# Substitutions in a nanobody against a YdeI/OmpD-associated protein

The target is an Actinomycetes bacteriocin-protection protein of the YdeI/OmpD-associated family.

Target sequence: MSSQRIPGGVVHKLPEDLRESLVGNATALAAWRDITPLARNEFICWVEDAKQESTRRRRIRRTQEELEEGKRRPCCWPGCKHRERTGR

Starting nanobody sequence: EVQLVESGGGVVQPGGSLRLSCAASGFTVSKNNLYWYRQAAGIERELIASISSSGITEYVKSVKGRFTISRDNSENTMYLQMNSLRAEDTGLYYCATDTYTASIEEYILHWGQGTLVTVSS

The two are predicted to dock like this:
């Protein structure tokens, strides 16, 4: 049996469409697994904050590309506000 | 326990066809995203085709138009129909799924042991 974890963020679960993008790119998935839980949470929050489906798809593509480029946090995202509500 | 068993690989001439099967247990093929990967010698495993839980299919450019992913929900089985095979399609083919595991609150990508496809002249 062969398996590999696809972890989520601190407070955000990994949504299906972002998960599919990561599964389809071995370099991006390896990077996703290597960055911190906080960093994963920031990417997820950024993707989910999109108001339009086209913006969401672009942010998913950018997440994959930034991970391939060696980036470890989303560029220019001011940070997930949902952690503040949990007192963390 | 999630299990995936690939079958249907073999030796075929260029231009030939093969149909790969993926027998699934421990999850329902209609409720999960399903994937085919292939791995040529010395190269990282690559995703080549997917079918979402809602039935949306996607393919990489190198196989689009030649390969068709499908599923049979009554048999809990996924398929890959491969037509117009080329030498570059030679490799080990894996079926895969990602499932949510509540005890660790994470998705896990599972794949089988693979079935070998050899396209030789």
């Amino acid at each position: 049996m062969s398996s590999q974890r696809i972890p989520g963020g601190v407070v955000h679960k990994l949504p299906e469409d972002l998960r599919e993008s990561l599964v389809g790119n071995a370099t991006a998935l390896a990077a996703w697994r290597d960055i911190t839980p906080l960093a994963r949470n920031e990417f997820i929050c950024w993707v989910e904050d999109a108001k339009q489906e086209s913006t969401r798809r672009r942010r998913i593509r950018r997440t994959q590309e930034e991970l391939e480029e060696g980036k470890r946090r989303p560029c220019c995202w001011p940070g997930c506000k949902h952690r503040e509500r949990t007192g963390r | 326990e999630v299990q995936l068993v690939e079958s249907g690989g073999g030796v075929v001439q260029p231009g030939g066809s093969l149909r790969l099967s993926c027998a699934a247990s421990g999850f329902t093929v209609s409720k999960n995203n399903l994937y085919w990967y292939r791995q040529a010698a010395g190269i990282e495993r690559e995703l080549i085709a997917s079918i979402s839980s809602s039935g949306i299919t996607e393919y990489v450019k190198s196989v689009k138009g030649r390969f068709t992913i499908s599923r049979d929900n009554s048999e809990n089985t996924m398929y890959l129909q491969m037509n117009s095979l080329r030498a570059e399609d030679t490799g080990l083919y894996y079926c895969a799924t990602d499932t949510y595991t509540a005890s660790i609150e994470e998705y896990i990508l599972h794949w089988g042991q693979g079935t070998l496809v050899t396209v030789s002249s």

Every structure and binding effect described here is a computational prediction rather than a measurement.

## 1. E106V

E106V, in the binder's CDR3, is predicted to destabilize the complex severely. The glutamate forms a salt bridge with target R5 and rests against target P7, whereas the valine mutant cannot be placed reliably on the target. One possibility is that a wholly nonpolar side chain makes a poor neighbor for the charged arginine. The parent sequence keeps E106.

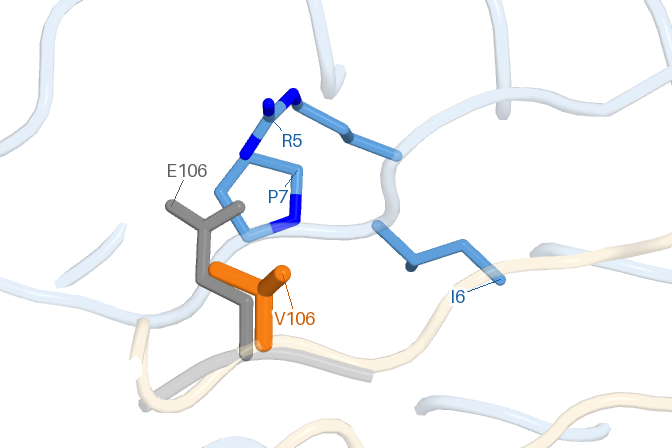
Binder E106V beside target R5, I6 and P7, with the old side chain in gray, the new one in orange and target residues in blue. Dashes in these pictures mark polar contacts in a single prediction; some don't hold up in repeat predictions, and the text doesn't count them.

## 2. Y107R

For the Y107R mutant, predicted affinity declines sharply. Binder Y107, also in CDR3, pairs its backbone with that of target I6, lies against I6 and R19, and hydrogen bonds to R19. With arginine, no convincing binding mode emerges, plausibly because the aromatic ring is gone and a positive charge now faces target R19. The tyrosine stays.

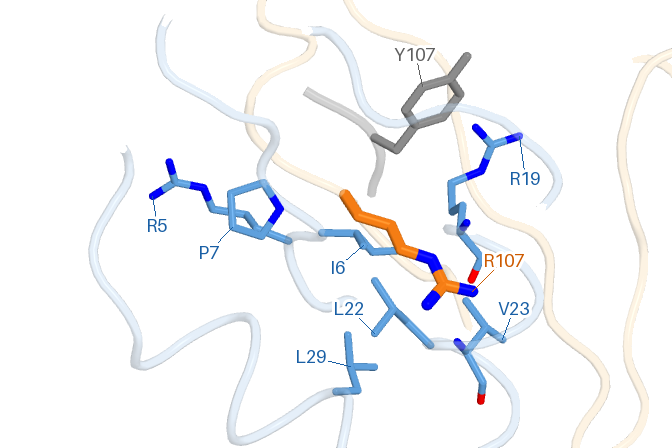
Y107R superposed on the parent's pose, among target residues including I6, R19, L22 and V23.

## 3. L109K

L109K hinders binding in the model. In the parent sequence, this CDR3 leucine makes a backbone hydrogen bond with target Q4 and nestles against target I6 and V23. The mutant docks differently, with K109 salt-bridged to target E69, against E65 and close to the like charge of R62. The original hydrophobic patch probably cannot accommodate a charge, and the substitution is dropped.

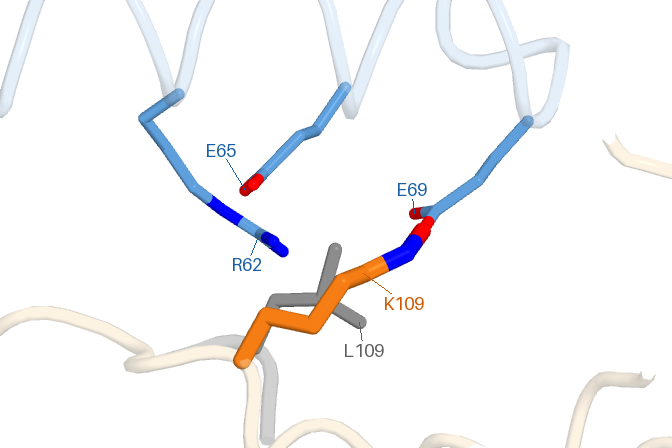
L109K near target R62, E65 and E69, with the parent binder superposed on the new pose.

## 4. N33D/Y100S/Y107R

Together, N33D/Y100S/Y107R greatly destabilize the modelled complex, leaving no dependable pose. In the parent sequence, N33 of CDR1 hydrogen bonds to target E16 and E20, so an aspartate would bring acid against acids. Binder Y100, in CDR3, only grazes target K13. Since Y107R is very damaging alone, it could account for the whole loss, and we learn little about the other two. None is kept.

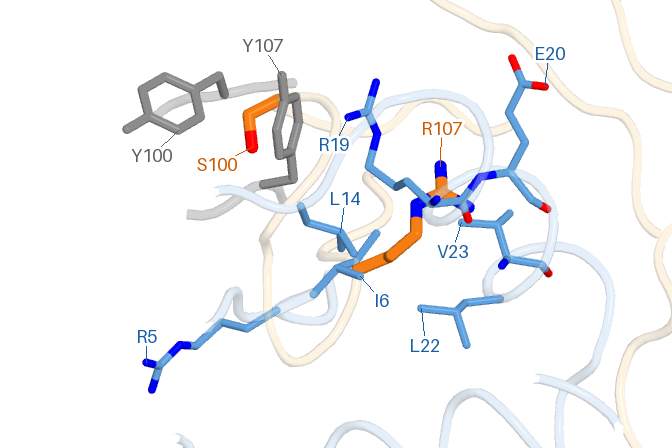
Y107R and Y100S overlaid on the parent's pose, with target residues including I6, L14, R19 and E20.

## 5. Y107M

With Y107M, computed affinity falls steeply. The mutant has no well-defined position on the target, although methionine is uncharged and hydrophobic enough to suit target I6. Charge repulsion therefore cannot be the whole story at this position. Both replacements lack the tyrosine's flat ring and hydroxyl, which suggests that its particular fit against target I6 and R19 matters. Y107 is retained.

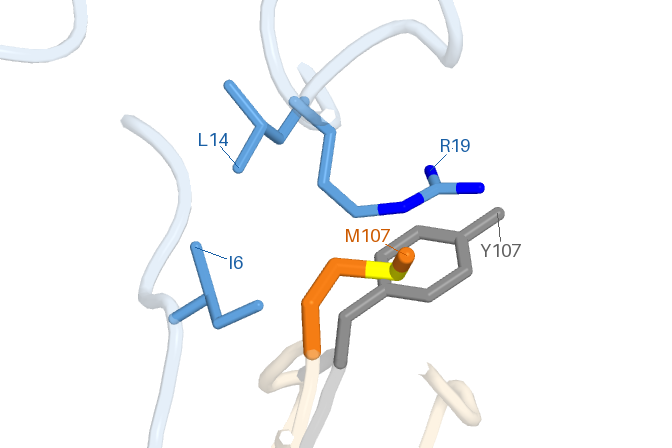
Y107M placed on the parent's pose, beside target I6, L14 and R19.

## 6. E58K

E58K, in CDR2, is predicted to help binding. The glutamate has no persistent partner on the target, but the lysine forms a salt bridge with E20 on the target's helix. Binder N33 meanwhile gives up its hydrogen bond to target E16. Reversing a negative charge near this acidic surface seems to outweigh that loss, and K58 enters the parent sequence.

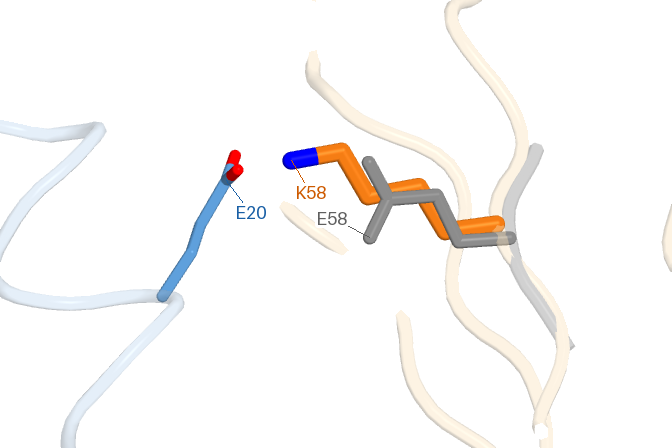
Binder E58K and target E20.

## 7. E106T

E106T leaves the predicted stability of the complex essentially unchanged. The salt bridge to target R5 and the contact with P7 disappear, and the threonine simply leans on R5. So the salt bridge looks dispensable, at least with K58 present. Threonine resembles valine in shape, and its hydroxyl may explain why it fares better, though the two are tested in different parents. The substitution is not adopted here.

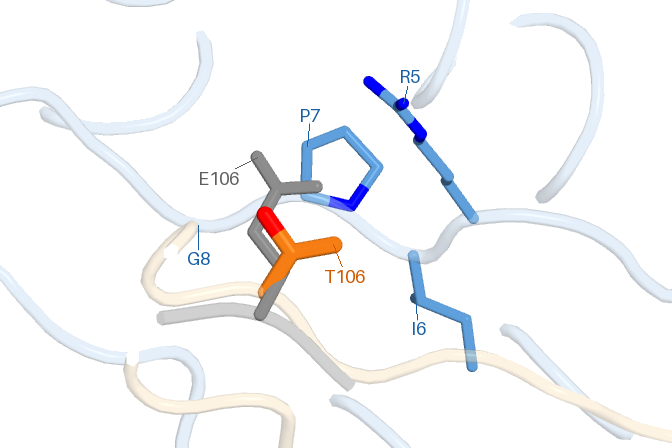
E106T alongside target R5, I6, P7 and G8.

## 8. D98V/A102D/E106T

For the CDR3 mutant D98V/A102D/E106T, predicted affinity improves. Binder V98 stays against target R19 but loses the aspartate's salt bridge, and position 102 makes no lasting contact before or after. Binder T106 trades the R5 salt bridge and P7 contact for packing against target R5 and a hydrogen bond to the backbone of I6.

The surrounding contacts shift too. Binder N33 regains its hydrogen bond to target E16, and binder Y35 now touches and hydrogen bonds to target E20. Binder Y107 loses its packing with target I6 and its hydrogen bond to R19, while binder L109 loses touch with target V23. E106T alone is neutral, so the gain presumably needs at least one of the other substitutions, but we cannot say which. All three join the parent sequence.

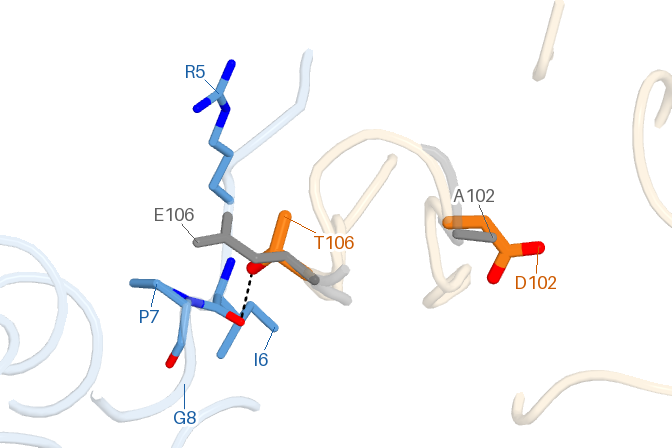
E106T and A102D, shown with target R5, I6, P7 and G8.

## 9. L109D

L109D is predicted to hinder binding badly. The parent's leucine still pairs with the backbone of target Q4 and covers target I6, but the aspartate mutant finds no credible pose. Burying a carboxylate against isoleucine means stripping away its water with little in return, a likely reason for the loss. Leucine remains.

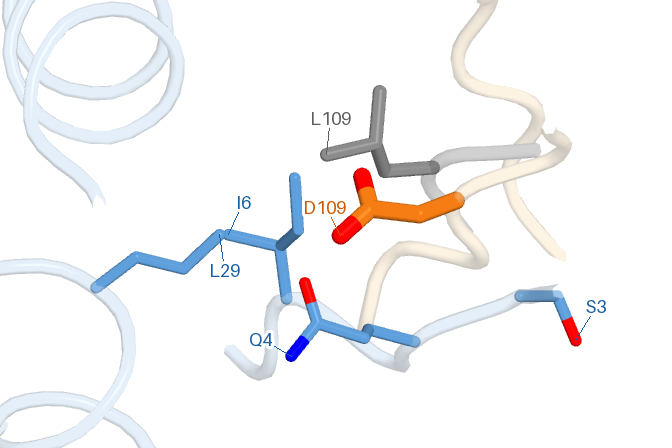
L109D superposed on the parent's pose, near target S3, Q4, I6 and L29.

## 10. I104G/I108T/L109T

The combination I104G/I108T/L109T strongly destabilizes the computed complex, and no reliable arrangement survives. In the parent's CDR3, I104 lies against target R5, I108 brushes target S3, Q4 and R5, and L109 contacts target I6. All three substitutions remove hydrophobic surface, and glycine may also loosen the loop. The earlier mutants make L109T a suspect, but its effect is not isolated. The set is discarded.

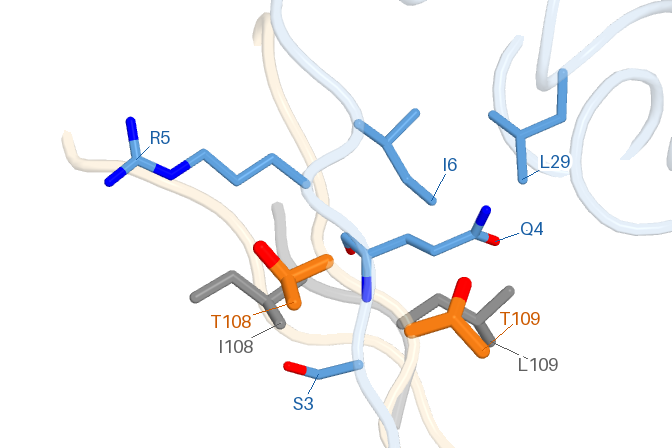
L109T and I108T overlaid on the parent's pose, with target S3, Q4, R5, I6 and L29.

## 11. Y35D

For Y35D, modelled affinity drops a long way. Binder Y35, in CDR1, lies across target E20 and V23 and hydrogen bonds to E20; without it, the binder's placement becomes uncertain. Aspartate is probably too short to cover V23, and its charge would be expected to repel E20. The parent sequence keeps Y35.

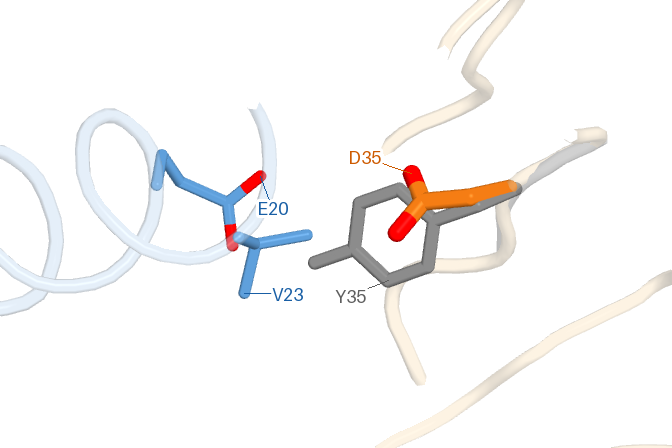
Y35D placed on the parent's pose, beside target E20 and V23.

## 12. Y100N

Y100N is roughly binding-neutral in the prediction. The tyrosine's glancing contact with target K13 goes, and the asparagine finds no regular partner. Binder framework residue E44 also loses its contacts with target A26 and T27, as does binder I104 with target R5. These interactions apparently contribute little, but with nothing gained, Y100 stays.

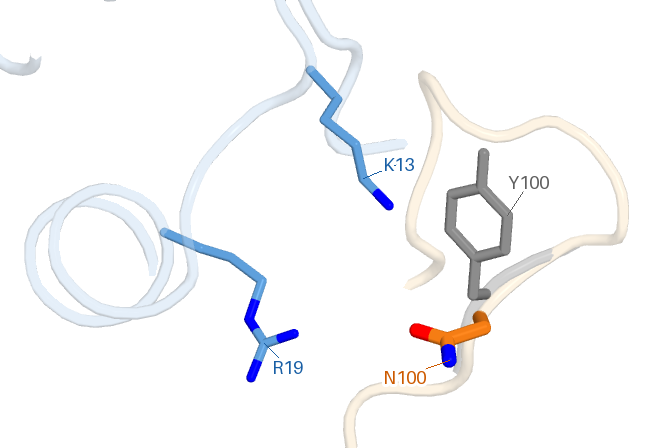
Y100N with target K13 and R19.

## 13. L109S

L109S is computed to destabilize the complex heavily, and the mutant yields no trustworthy pose. Serine is uncharged and could in principle keep the backbone bond to target Q4, but it offers little surface to target I6. Taken with the other replacements, this points to a need for hydrophobic bulk at binder position 109, where leucine is kept.

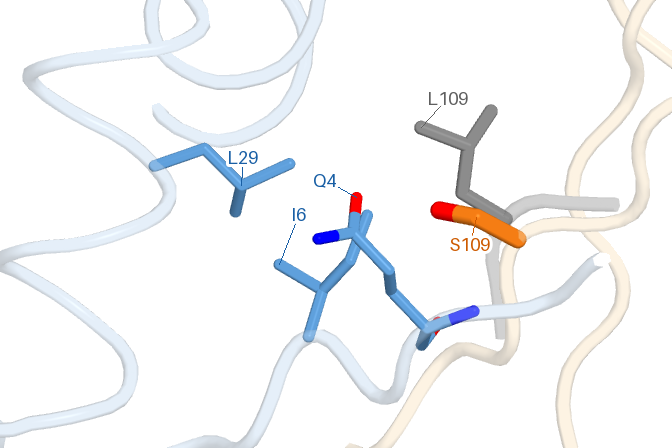
L109S superposed on the parent's pose, near target Q4, I6 and L29.

## 14. T101E

With T101E, predicted affinity rises. Neither threonine nor glutamate at this CDR3 position makes a sustained contact with the target, though binder Y107 now reaches target L14. The loop may settle differently, but the contacts do not directly explain the gain. E101 is carried into the parent sequence.

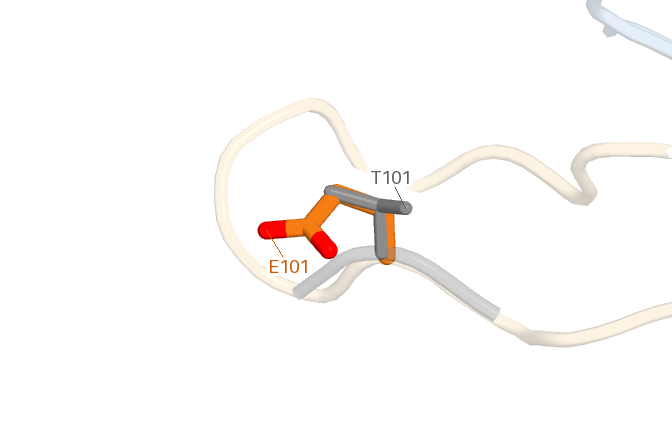
Binder T101E, with no target residue near enough to be shown.

## 15. I104E

I104E neither helps nor hinders predicted binding appreciably. The isoleucine's packing against target R5 gives way to a salt bridge with the same residue, while binder L109 loses its packing with target Q4. The new ion pair may do no more than repay the cost of desolvation and lost packing. The parent sequence retains I104.

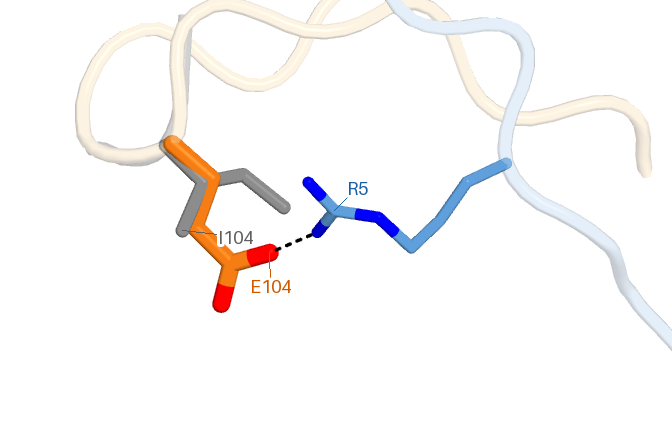
Binder I104E next to target R5.

## 16. N33Y

N33Y leaves the modelled complex about as stable as before. The asparagine hydrogen bonds to target E16 and E20; the tyrosine keeps the bond to E16 and lies against both glutamates. Added packing seems to offset the missing hydrogen bond, and the substitution is not taken up.

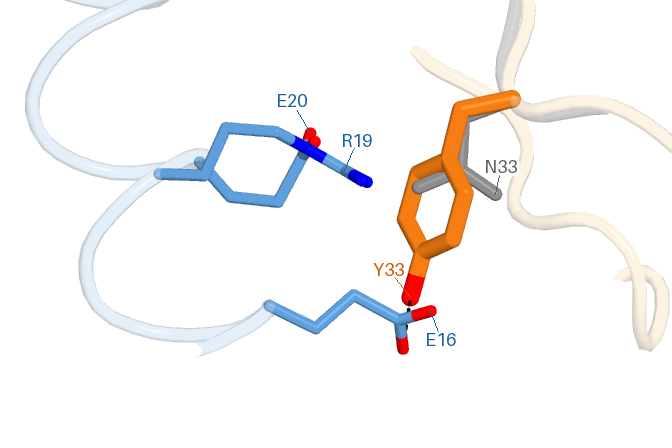
N33Y beside target E16, R19 and E20.

## The best design and what the target favors

The best design is mutant 14, which carries E58K/D98V/T101E/A102D/E106T and is predicted to bind far better than the starting nanobody, with a confidently modelled interface.

Final sequence: EVQLVESGGGVVQPGGSLRLSCAASGFTVSKNNLYWYRQAAGIERELIASISSSGITKYVKSVKGRFTISRDNSENTMYLQMNSLRAEDTGLYYCATVTYEDSIETYILHWGQGTLVTVSS

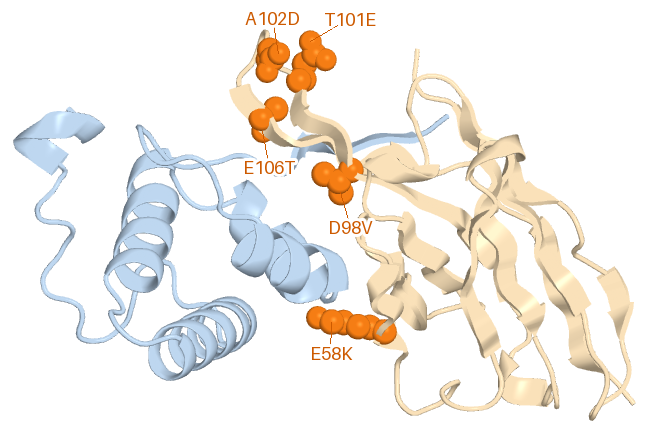
The final complex, with the target in pale blue, the binder in pale orange and the side chains changed from the start as orange spheres.

The predictions favor a binder that runs alongside the target's N-terminal strand, with binder Y107, L109 and W111 pairing backbone to backbone with target I6, Q4 and S2, respectively. Side chains matter here too: tyrosine is preferred at 107, where it ends up against target K13, L14 and R19, and hydrophobic leucine at 109, against target I6. On the target's helix, binder Y35 supplies a ring and hydroxyl for E20 and V23, while binder position 33 accepts either asparagine or tyrosine as a hydrogen-bonding partner. Binder framework residues Y37 and L47 contact target V23 and G24, but, like W111, are untested.

Lysine is favored over glutamate at binder position 58, although its salt bridge to target E20 is not among the final model's contacts. The predictions also favor E101, and V98, D102 and T106 as a group, for less clear reasons. Salt bridges to target R5 and R19 appear optional, and binder positions 100 and 104 allow some variation. The changes to avoid are charged or small polar residues at 109, loss of the tyrosine at 107, aspartate at 35 and, at least in the starting sequence, valine at 106.